Student: The target is coenzyme PQQ synthesis protein D (PqqD) from Actinomycetes: MPVRPVPGVKVTVSQNGRLQLFSTLTEKRFECNGVGTAIWIALRQHDGKTGAAATMLADLWRTDPDNTLADIEMWVDELTDAGLLHTES

The starting binder is this nanobody, numbered sequentially rather than by an antibody scheme: QLQLQESGPGLVKPSETLSLTCTVSGGSISTLIYYWGWIRQPPGKGLEWIGHIDLPGDTIYNPSLENRVTISVDTSKNQFSLKLSSVTAADTAVYYCAREFDLDDRTSHRGQGTLVTVSS

Co-folded model of the target and the binder:
Amino acid sequence: MPVRPVPGVKVTVSQNGRLQLFSTLTEKRFECNGVGTAIWIALRQHDGKTGAAATMLADLWRTDPDNTLADIEMWVDELTDAGLLHTES
Amino acid sequence: QLQLQESGPGLVKPSETLSLTCTVSGGSISTLIYYWGWIRQPPGKGLEWIGHIDLPGDTIYNPSLENRVTISVDTSKNQFSLKLSSVTAADTAVYYCAREFDLDDRTSHRGQGTLVTVSS
């Protein structure tokens, strides 16, 4: 099930190359660290599919794919709880 | 359930180094998406963010303290630590360790705190 920004979320890149997510509806703001920014980019490149994003990042980082997927899913859960992301059914 | 517990000496002499350890249980410090931070509250004052570290080792410190602060991680013990050098009475505070996800959520997952008194 693909992960998508909630409608009304703006995505910007700061001068430091870090991703910022801002909901125009709730006024919630998140600034991602480098890991979070890379997760976002991988999700965008893979149509919001966490499994494909995890495969890509695990290969790039030379990490265990199952552990990488768990980190991505925790990241998605945090932003979903903050009202910035949702999973399409 | 995630738990953070501060430990270290409660009394430190002026000019010496304050050294605290945070032990993490119910979760792993190796999780890449979080920062591991230190916060303090001087008597009668608000919370002051000291700094944080992530697992890759990137640190960001409060500019007012940055020349005296070191935060480090020991993944084998599931611990991270604070060293604050050259302390004065102004460094007397309750010190908390915390798991942070973003800049607006620095205090929600923190330990119970430990009082450190700087006195001769």
């Amino acid at each position: 099930m693909p992960v998508r920004p909630v409608p009304g979320v703006k995505v910007t890149v700061s001068q430091n190359g870090r991703l910022q997510l801002f909901s125009t509806l709730t006024e919630k703001r998140f600034e991602c660290n480098g890991v979070g920014t890379a997760i976002w980019i991988a999700l965008r490149q893979h149509d919001g599919k966490t499994g494909a994003a995890a495969t890509m990042l695990a290969d790039l980082w030379r990490t265990d794919p199952d552990n990488t997927l768990a980190d991505i899913e925790m990241w998605v859960d945090e932003l979903t709880d903050a009202g910035l992301l949702h999973t399409e059914s | 359930q995630l738990q953070l517990q501060e430990s270290g000496p409660g009394l430190v002499k002026p000019s010496e180094t304050l050294s605290l350890t945070c032990t993490v249980s119910g979760g792993s410090i190796s999780t890449l998406i979080y920062y591991w931070g230190w916060i303090r509250q001087p008597p009668g004052k608000g919370l002051e963010w000291i700094g944080h570290i992530d697992l890759p080792g990137d640190t960001i410190y409060n500019p007012s303290l940055e020349n005296r602060v070191t935060i480090s991680v020991d993944t084998s013990k599931n611990q991270f630590s604070l060293k604050l050098s050259s302390v004065t009475a102004a460094d007397t505070a309750v010190y908390y360790c915390a798991r942070e996800f973003d800049l607006d959520d620095r205090t929600s997952h923190r330990g119970q705190g430990t009082l450190v008194t700087v006195s001769s």

Where do they meet?

Tutor: The site includes the target's helical Asp71, Met74, Trp75, Glu78 and Leu79, its stretch from Phe30 to Gly36, and its Trp61. Every structure here is computed, and every binding outcome is a prediction from a modeled interface, not a measurement.

Student: We begin with the start as our working design. Its Pro56, in CDR2, has no stable target contact. True or false: Pro56Phe weakens predicted binding.

Tutor: False; predicted binding barely shifts, and the mutation is not kept. The variant has no reliable pose to explain why.

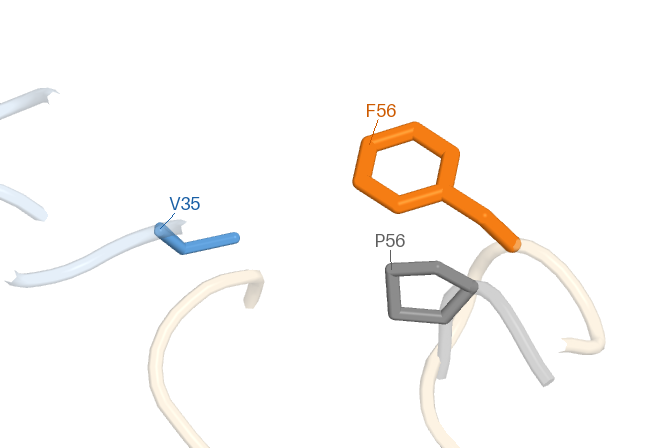
Pro56Phe, with the old side chain gray, the new one orange and target Val35 blue. Dashes in these pictures mark polar contacts in a single prediction; the discussion ignores those that don't recur across predictions.

Student: Ile33 in CDR1 rests against target Asp71, Met74 and Trp75, and Phe101 in CDR3 against target Phe30, Trp75, Glu78 and Leu79. Suppose I say Ile33Phe/Phe101Val would impair recognition. True?

Tutor: True, predicted recognition is impaired. The pose is uncertain, but crowding at 33 or lost packing at 101 could be responsible.

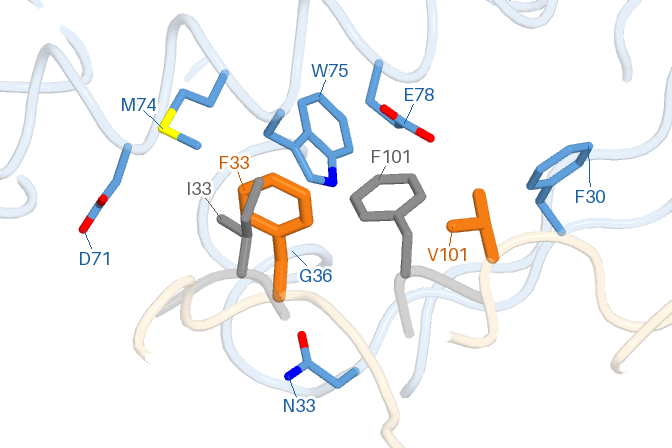
Ile33Phe/Phe101Val with target Phe30, Met74 and Trp75.

Student: Tyr35 in CDR1 leans on target Asn33. Does Tyr35Asn/Phe101Asp, replacing both it and the CDR3 ring, render the binder less effective?

Tutor: Yes, it is predicted to be less effective. New contacts are unresolved, though a charge may sit poorly on the largely nonpolar patch that Phe101 covers.

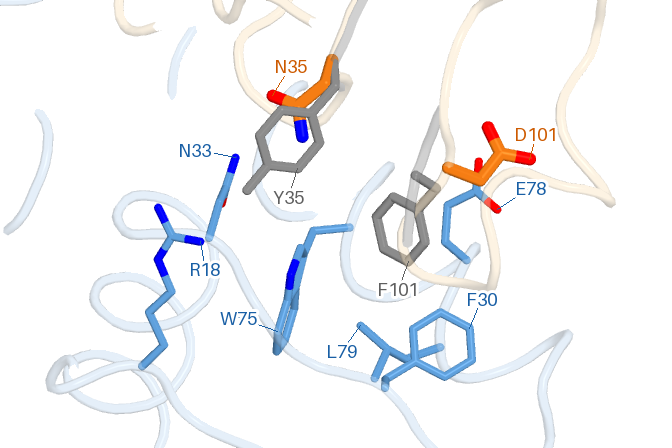
Tyr35Asn/Phe101Asp overlaid on the working design's pose, with target Phe30, Asn33 and Trp75.

Student: Would Tyr35Glu/Phe101Asn, at those same contacts, make a better or a worse binder?

Tutor: A worse one in the prediction, with no dependable pose. Position 101 stays neutral here, so losing aromatic surface may be the shared problem.

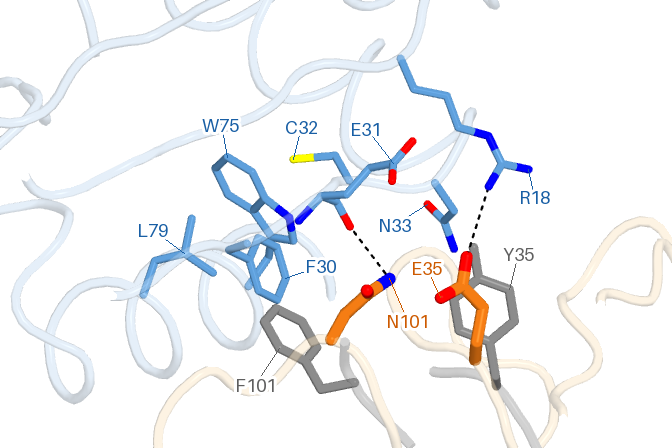
Tyr35Glu/Phe101Asn with target Phe30, Asn33 and Trp75.

Student: Does Ile33Leu/Phe101Gly, changing two residues that touch target Trp75, compromise recognition?

Tutor: Yes, modeled recognition is compromised. The geometry is unclear, but glycine removes a side chain and leucine moves a branch point, and either could loosen the fit.

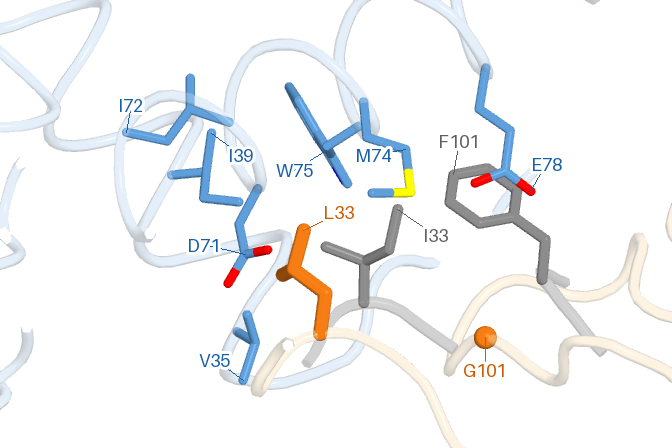
Ile33Leu/Phe101Gly with target Asp71, Met74 and Trp75.

Student: Tyr34 in CDR1 lies against target Met74 and Glu78, hydrogen-bonding to the latter. True or false: Tyr34Arg/Phe101His makes a weaker binder.

Tutor: True, it is predicted to be weaker. No trustworthy pose emerges; both replacements are more polar and may cover the helix less well.

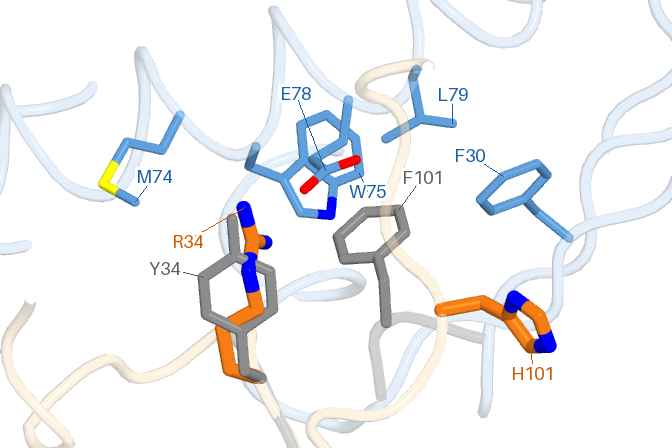
Tyr34Arg/Phe101His overlaid on the working design's pose, with target Met74, Trp75 and Glu78.

Student: Ile60 in CDR2 only grazes target Arg18. Is it true that Tyr34His/Ile60Trp would impair recognition?

Tutor: True, recognition is expected to suffer. Histidine might miss tyrosine's hydrogen bond, or tryptophan might be too bulky, but the pose is too uncertain to tell.

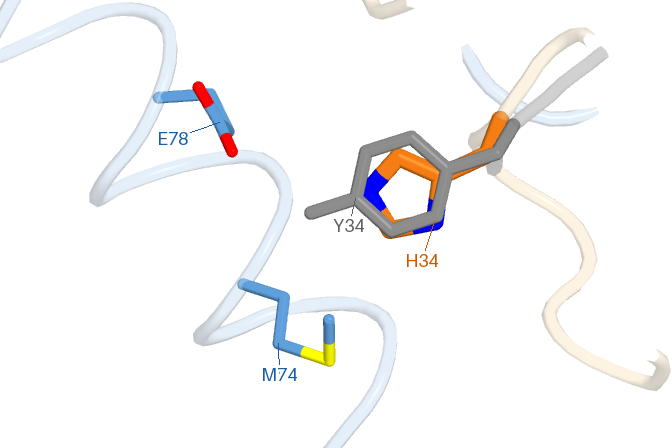
Tyr34His with target Met74 and Glu78.

Student: Arg99 in CDR3 brushes target Glu78, which Phe101 also touches. Does Arg99Ser/Phe101Trp make the binder less effective?

Tutor: Yes, less effective by prediction. Without a settled pose, I can only suggest an oversized ring or the loss of positive charge near that glutamate.

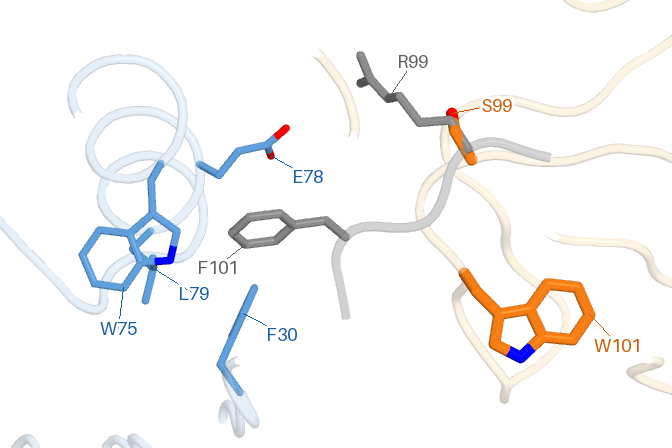
Arg99Ser/Phe101Trp overlaid on the working design's pose, with target Phe30, Trp75 and Glu78.

Student: Tyr34Met/Phe101Ser replaces both rings touching target Glu78. Is that binder better or worse?

Tutor: Worse, as computed. Its contacts are unknown, though flexible methionine and small serine plausibly make poor substitutes for flat rings.

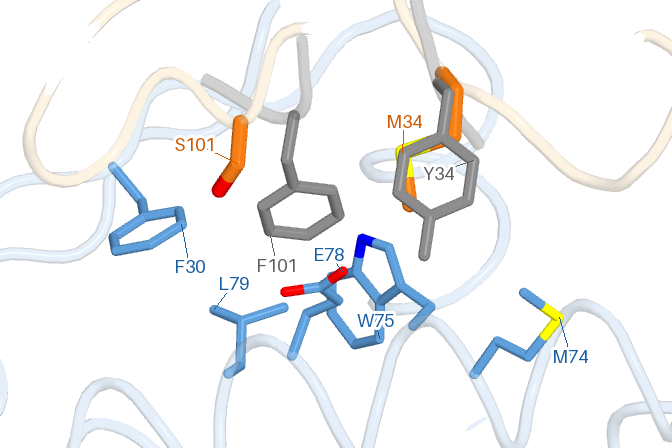
Tyr34Met/Phe101Ser overlaid on the working design's pose, with target Phe30, Met74 and Glu78.

Student: Ile33Ala/Tyr35Glu alters CDR1 where it meets the target's helix and Asn33. Is recognition compromised?

Tutor: Yes, predicted recognition falls even with Phe101 intact. The placement is unreliable, but alanine may leave a gap against the helix, and glutamate may add its own cost.

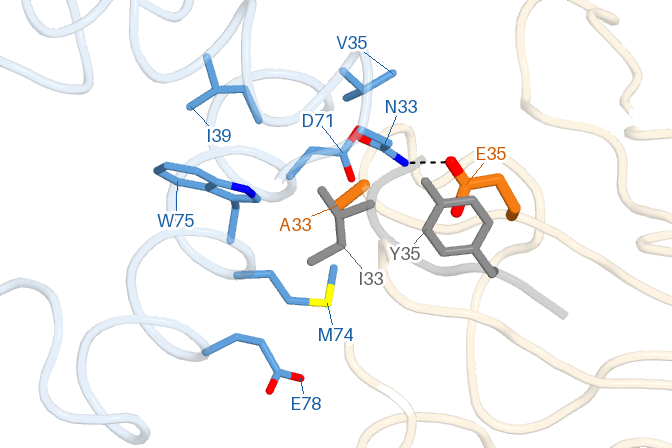
Ile33Ala/Tyr35Glu with target Asn33, Met74 and Trp75.

Student: Leu103 in CDR3 just reaches target Glu31. True or false: Ile33Thr/Leu103Ile weakens binding.

Tutor: True, modeled binding weakens. There is no clear pose, though threonine would bring a hydroxyl to a mostly greasy contact. The two mutations cannot be judged separately.

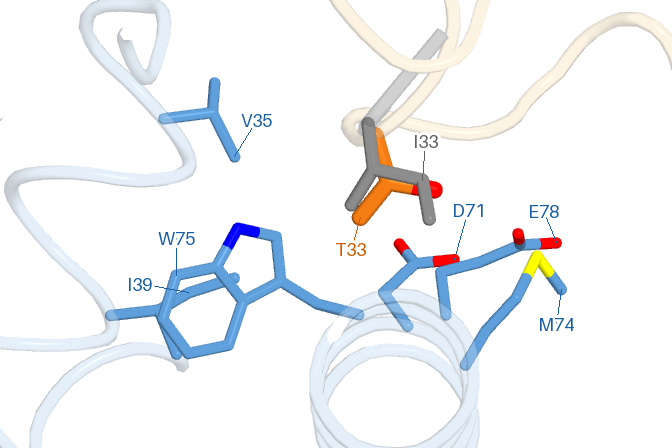
Ile33Thr with target Asp71, Met74 and Trp75.

Student: Arg99Lys/Leu103His changes only the light contacts with target Glu78 and Glu31. Say I claim it impairs recognition. True?

Tutor: True, according to the prediction. Such faint contacts do not explain the loss, and the variant cannot be placed with confidence.

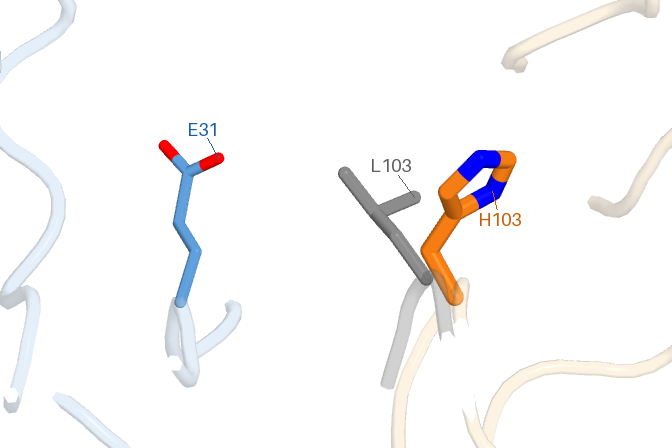
Leu103His with target Glu31.

Student: Does Tyr34Ile alone, at the contact with target Met74 and Glu78, leave the binder less effective?

Tutor: Yes, predicted binding drops, so the start remains the working design. The pose is doubtful, but isoleucine lacks both ring and hydroxyl, suggesting that at least one helps here.

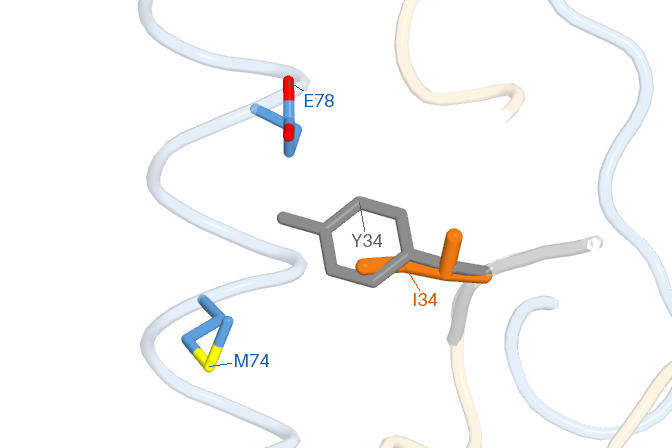
Tyr34Ile overlaid on the working design's pose, with target Met74 and Glu78.

Student: Tyr35Asp/Ile60Asp replaces the ring on target Asn33 and the side chain grazing target Arg18. A better or a worse binder?

Tutor: A far better one in the prediction, and it becomes the working design. Asp35 hydrogen-bonds to target Asn33, as does the backbone of binder Ile33. Binder Leu32 gains packing against target Asp71, and binder Asp102 forms a salt bridge with target Lys28. Asp60 has no persistent contact. The added polar links may explain the gain, but neither mutation can take sole credit.

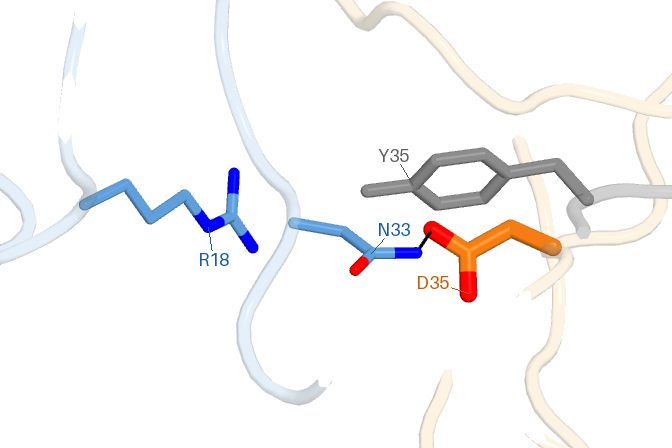
Tyr35Asp with target Arg18 and Asn33.

Student: Binder Pro56 still lacks a steady partner. Does Pro56Phe compromise recognition in this design?

Tutor: No, predicted recognition improves, and the mutation is carried forward. Phe56 settles against target Trp61, while binder Asp60 gains a salt bridge with target Arg18. Since the same mutation makes little difference in the starting design, the ring's benefit probably depends on how the surrounding interface positions CDR2.

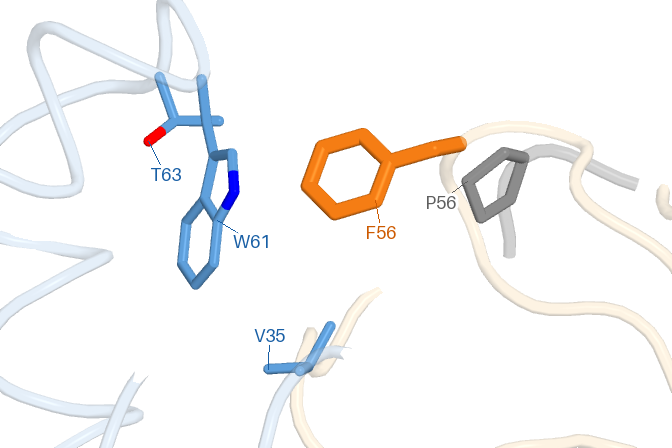
Pro56Phe with target Val35, Trp61 and Thr63.

Student: Binder Asp35 touches and hydrogen-bonds to target Asn33, while Thr107 in CDR3 has no lasting contact. True or false: Asp35Tyr/Thr107Ile makes a weaker binder.

Tutor: False, it is predicted to be stronger and becomes the working design. The pose shifts, with Tyr35 lying against target Asn33 and Val35 and hydrogen-bonding to the backbone of target Gly34 and Val35. Ile107 has no steady partner either. Binder His52 gains a hydrogen bond to target Asn33, and binder Leu32 and Asp60 add packing against target Thr68 and Arg18, respectively.

In exchange, binder Thr31 leaves target Met74, and the hydrogen bonds from binder Ile33 to target Asn33 and from binder Tyr34 to target Glu78 disappear. Tyrosine's reach may suit this pose, although Ile107 could contribute indirectly. Evidently the earlier gain does not require keeping aspartate at 35.

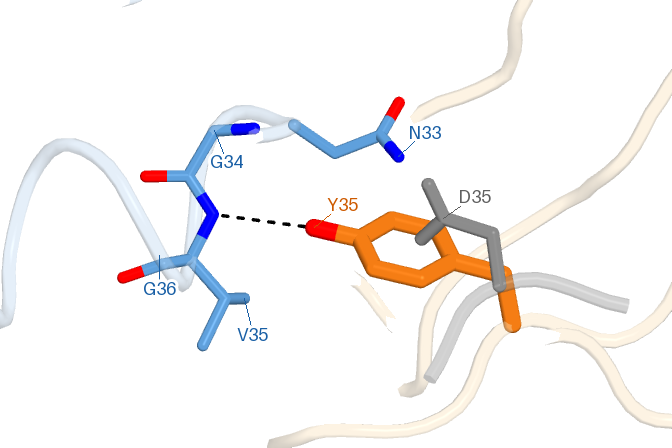
Asp35Tyr with target Asn33, Gly34 and Val35.

Student: Leu32 in CDR1 now nestles among target Trp61, Thr68 and Asp71, its backbone hydrogen-bonding to that aspartate. Asp104 in CDR3 touches target Phe30 and hydrogen-bonds to the backbone of target Glu31. Leu32Trp/Asp104Val would impair recognition: true?

Tutor: True, predicted recognition is severely impaired. No convincing pose remains. Tryptophan may overfill leucine's space, and valine cannot make side-chain hydrogen bonds, so either could be at fault.

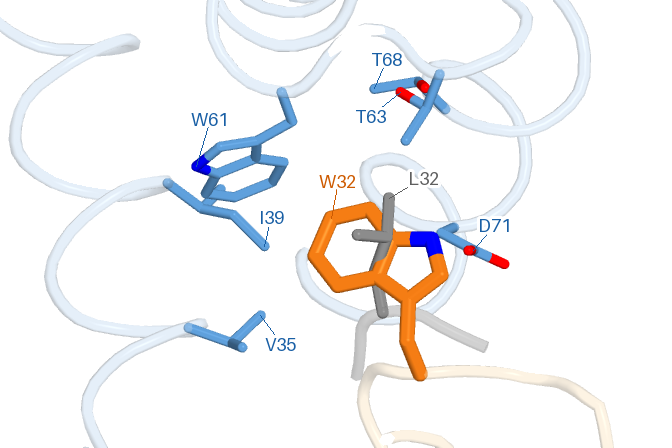
Leu32Trp with target Trp61, Thr68 and Asp71.

Student: Asp102 in CDR3 sits against target Cys32, Asn33 and Trp75. Its side chain hydrogen-bonds to target Trp75 and the backbone of target Asn33 and Gly36, and its own backbone bonds to that Asn33. Does Asp102Ser render the binder less effective?

Tutor: Yes, far less effective in the model, so Asp102 stays. Ser102 merely skims target Glu31 and Asn33. Binder Tyr35 loses its bonds to the target backbone and its packing against target Val35. New hydrogen bonds from binder Thr31 to target Asp71 and binder Tyr35 to target Asn33 do not compensate. The carboxylate probably anchors a network that the shorter, neutral serine cannot hold together.

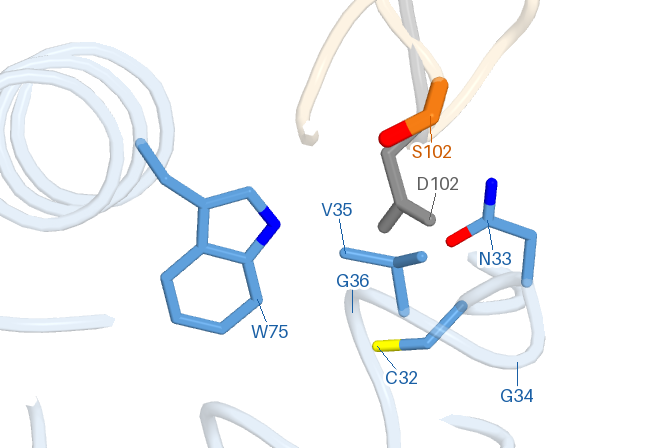
Asp102Ser with target Cys32, Asn33, Gly36 and Trp75.

Student: Binder Ile33 still rests on target Asp71, Met74 and Trp75. Does Ile33Phe alone compromise recognition?

Tutor: Yes, predicted recognition falls sharply, and Ile33 stays. The new contacts cannot be assigned, but a rigid ring is probably too large for this spot against the helix.

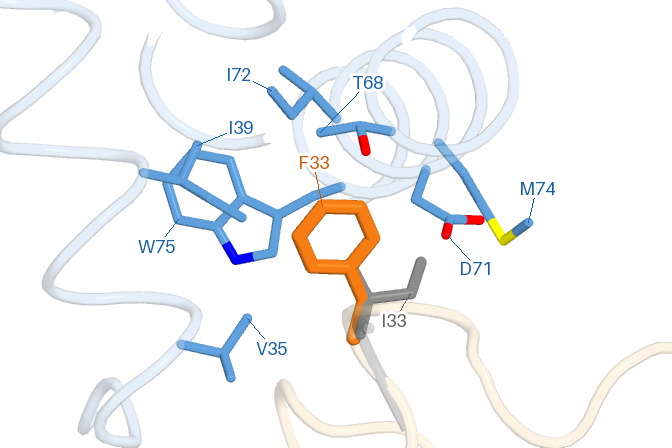
Ile33Phe with target Asp71, Met74 and Trp75.

Student: Which design ranks best overall?

Tutor: The one carrying Pro56Phe/Ile60Asp/Thr107Ile, with tyrosine back at 35. It is predicted to bind far better than the start, and its interface is modeled with confidence. Its sequence is: QLQLQESGPGLVKPSETLSLTCTVSGGSISTLIYYWGWIRQPPGKGLEWIGHIDLFGDTDYNPSLENRVTISVDTSKNQFSLKLSSVTAADTAVYYCAREFDLDDRISHRGQGTLVTVSS

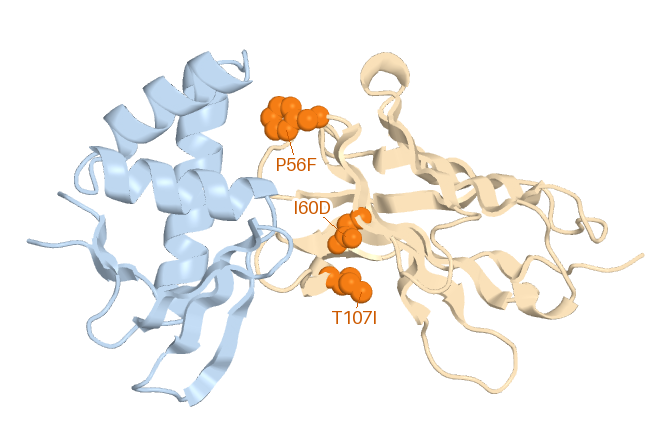
The final complex, with the target pale blue, the binder pale orange and the side chains of Pro56Phe/Ile60Asp/Thr107Ile as orange spheres.

Student: So what does this target want from a binder?

Tutor: The predictions favor a polar center surrounded by closely fitted nonpolar side chains. At the center, binder Asp102 and Tyr35 hydrogen-bond to the target backbone between Asn33 and Gly36, while binder His52 and Asp105 bond to target Asn33, and binder Asp104 to the backbone of target Glu31.

Around it, they favor aliphatic Leu32 and Ile33 against the target helix bearing Asp71, aromatic Phe56 on target Trp61, and Phe101 and Leu103 across the target's Phe30, Trp75, Leu79 and Leu84. Salt bridges join binder Asp60 to target Arg18 and binder Arg106 to target Glu78.

Single mutations give the clearest warnings: avoid phenylalanine at 33, serine at 102 and, at least in the starting pose, isoleucine at 34. Replacing Phe101, or enlarging Leu32 while removing Asp104's carboxylate, also looks unfavorable, though that evidence comes only from paired mutations.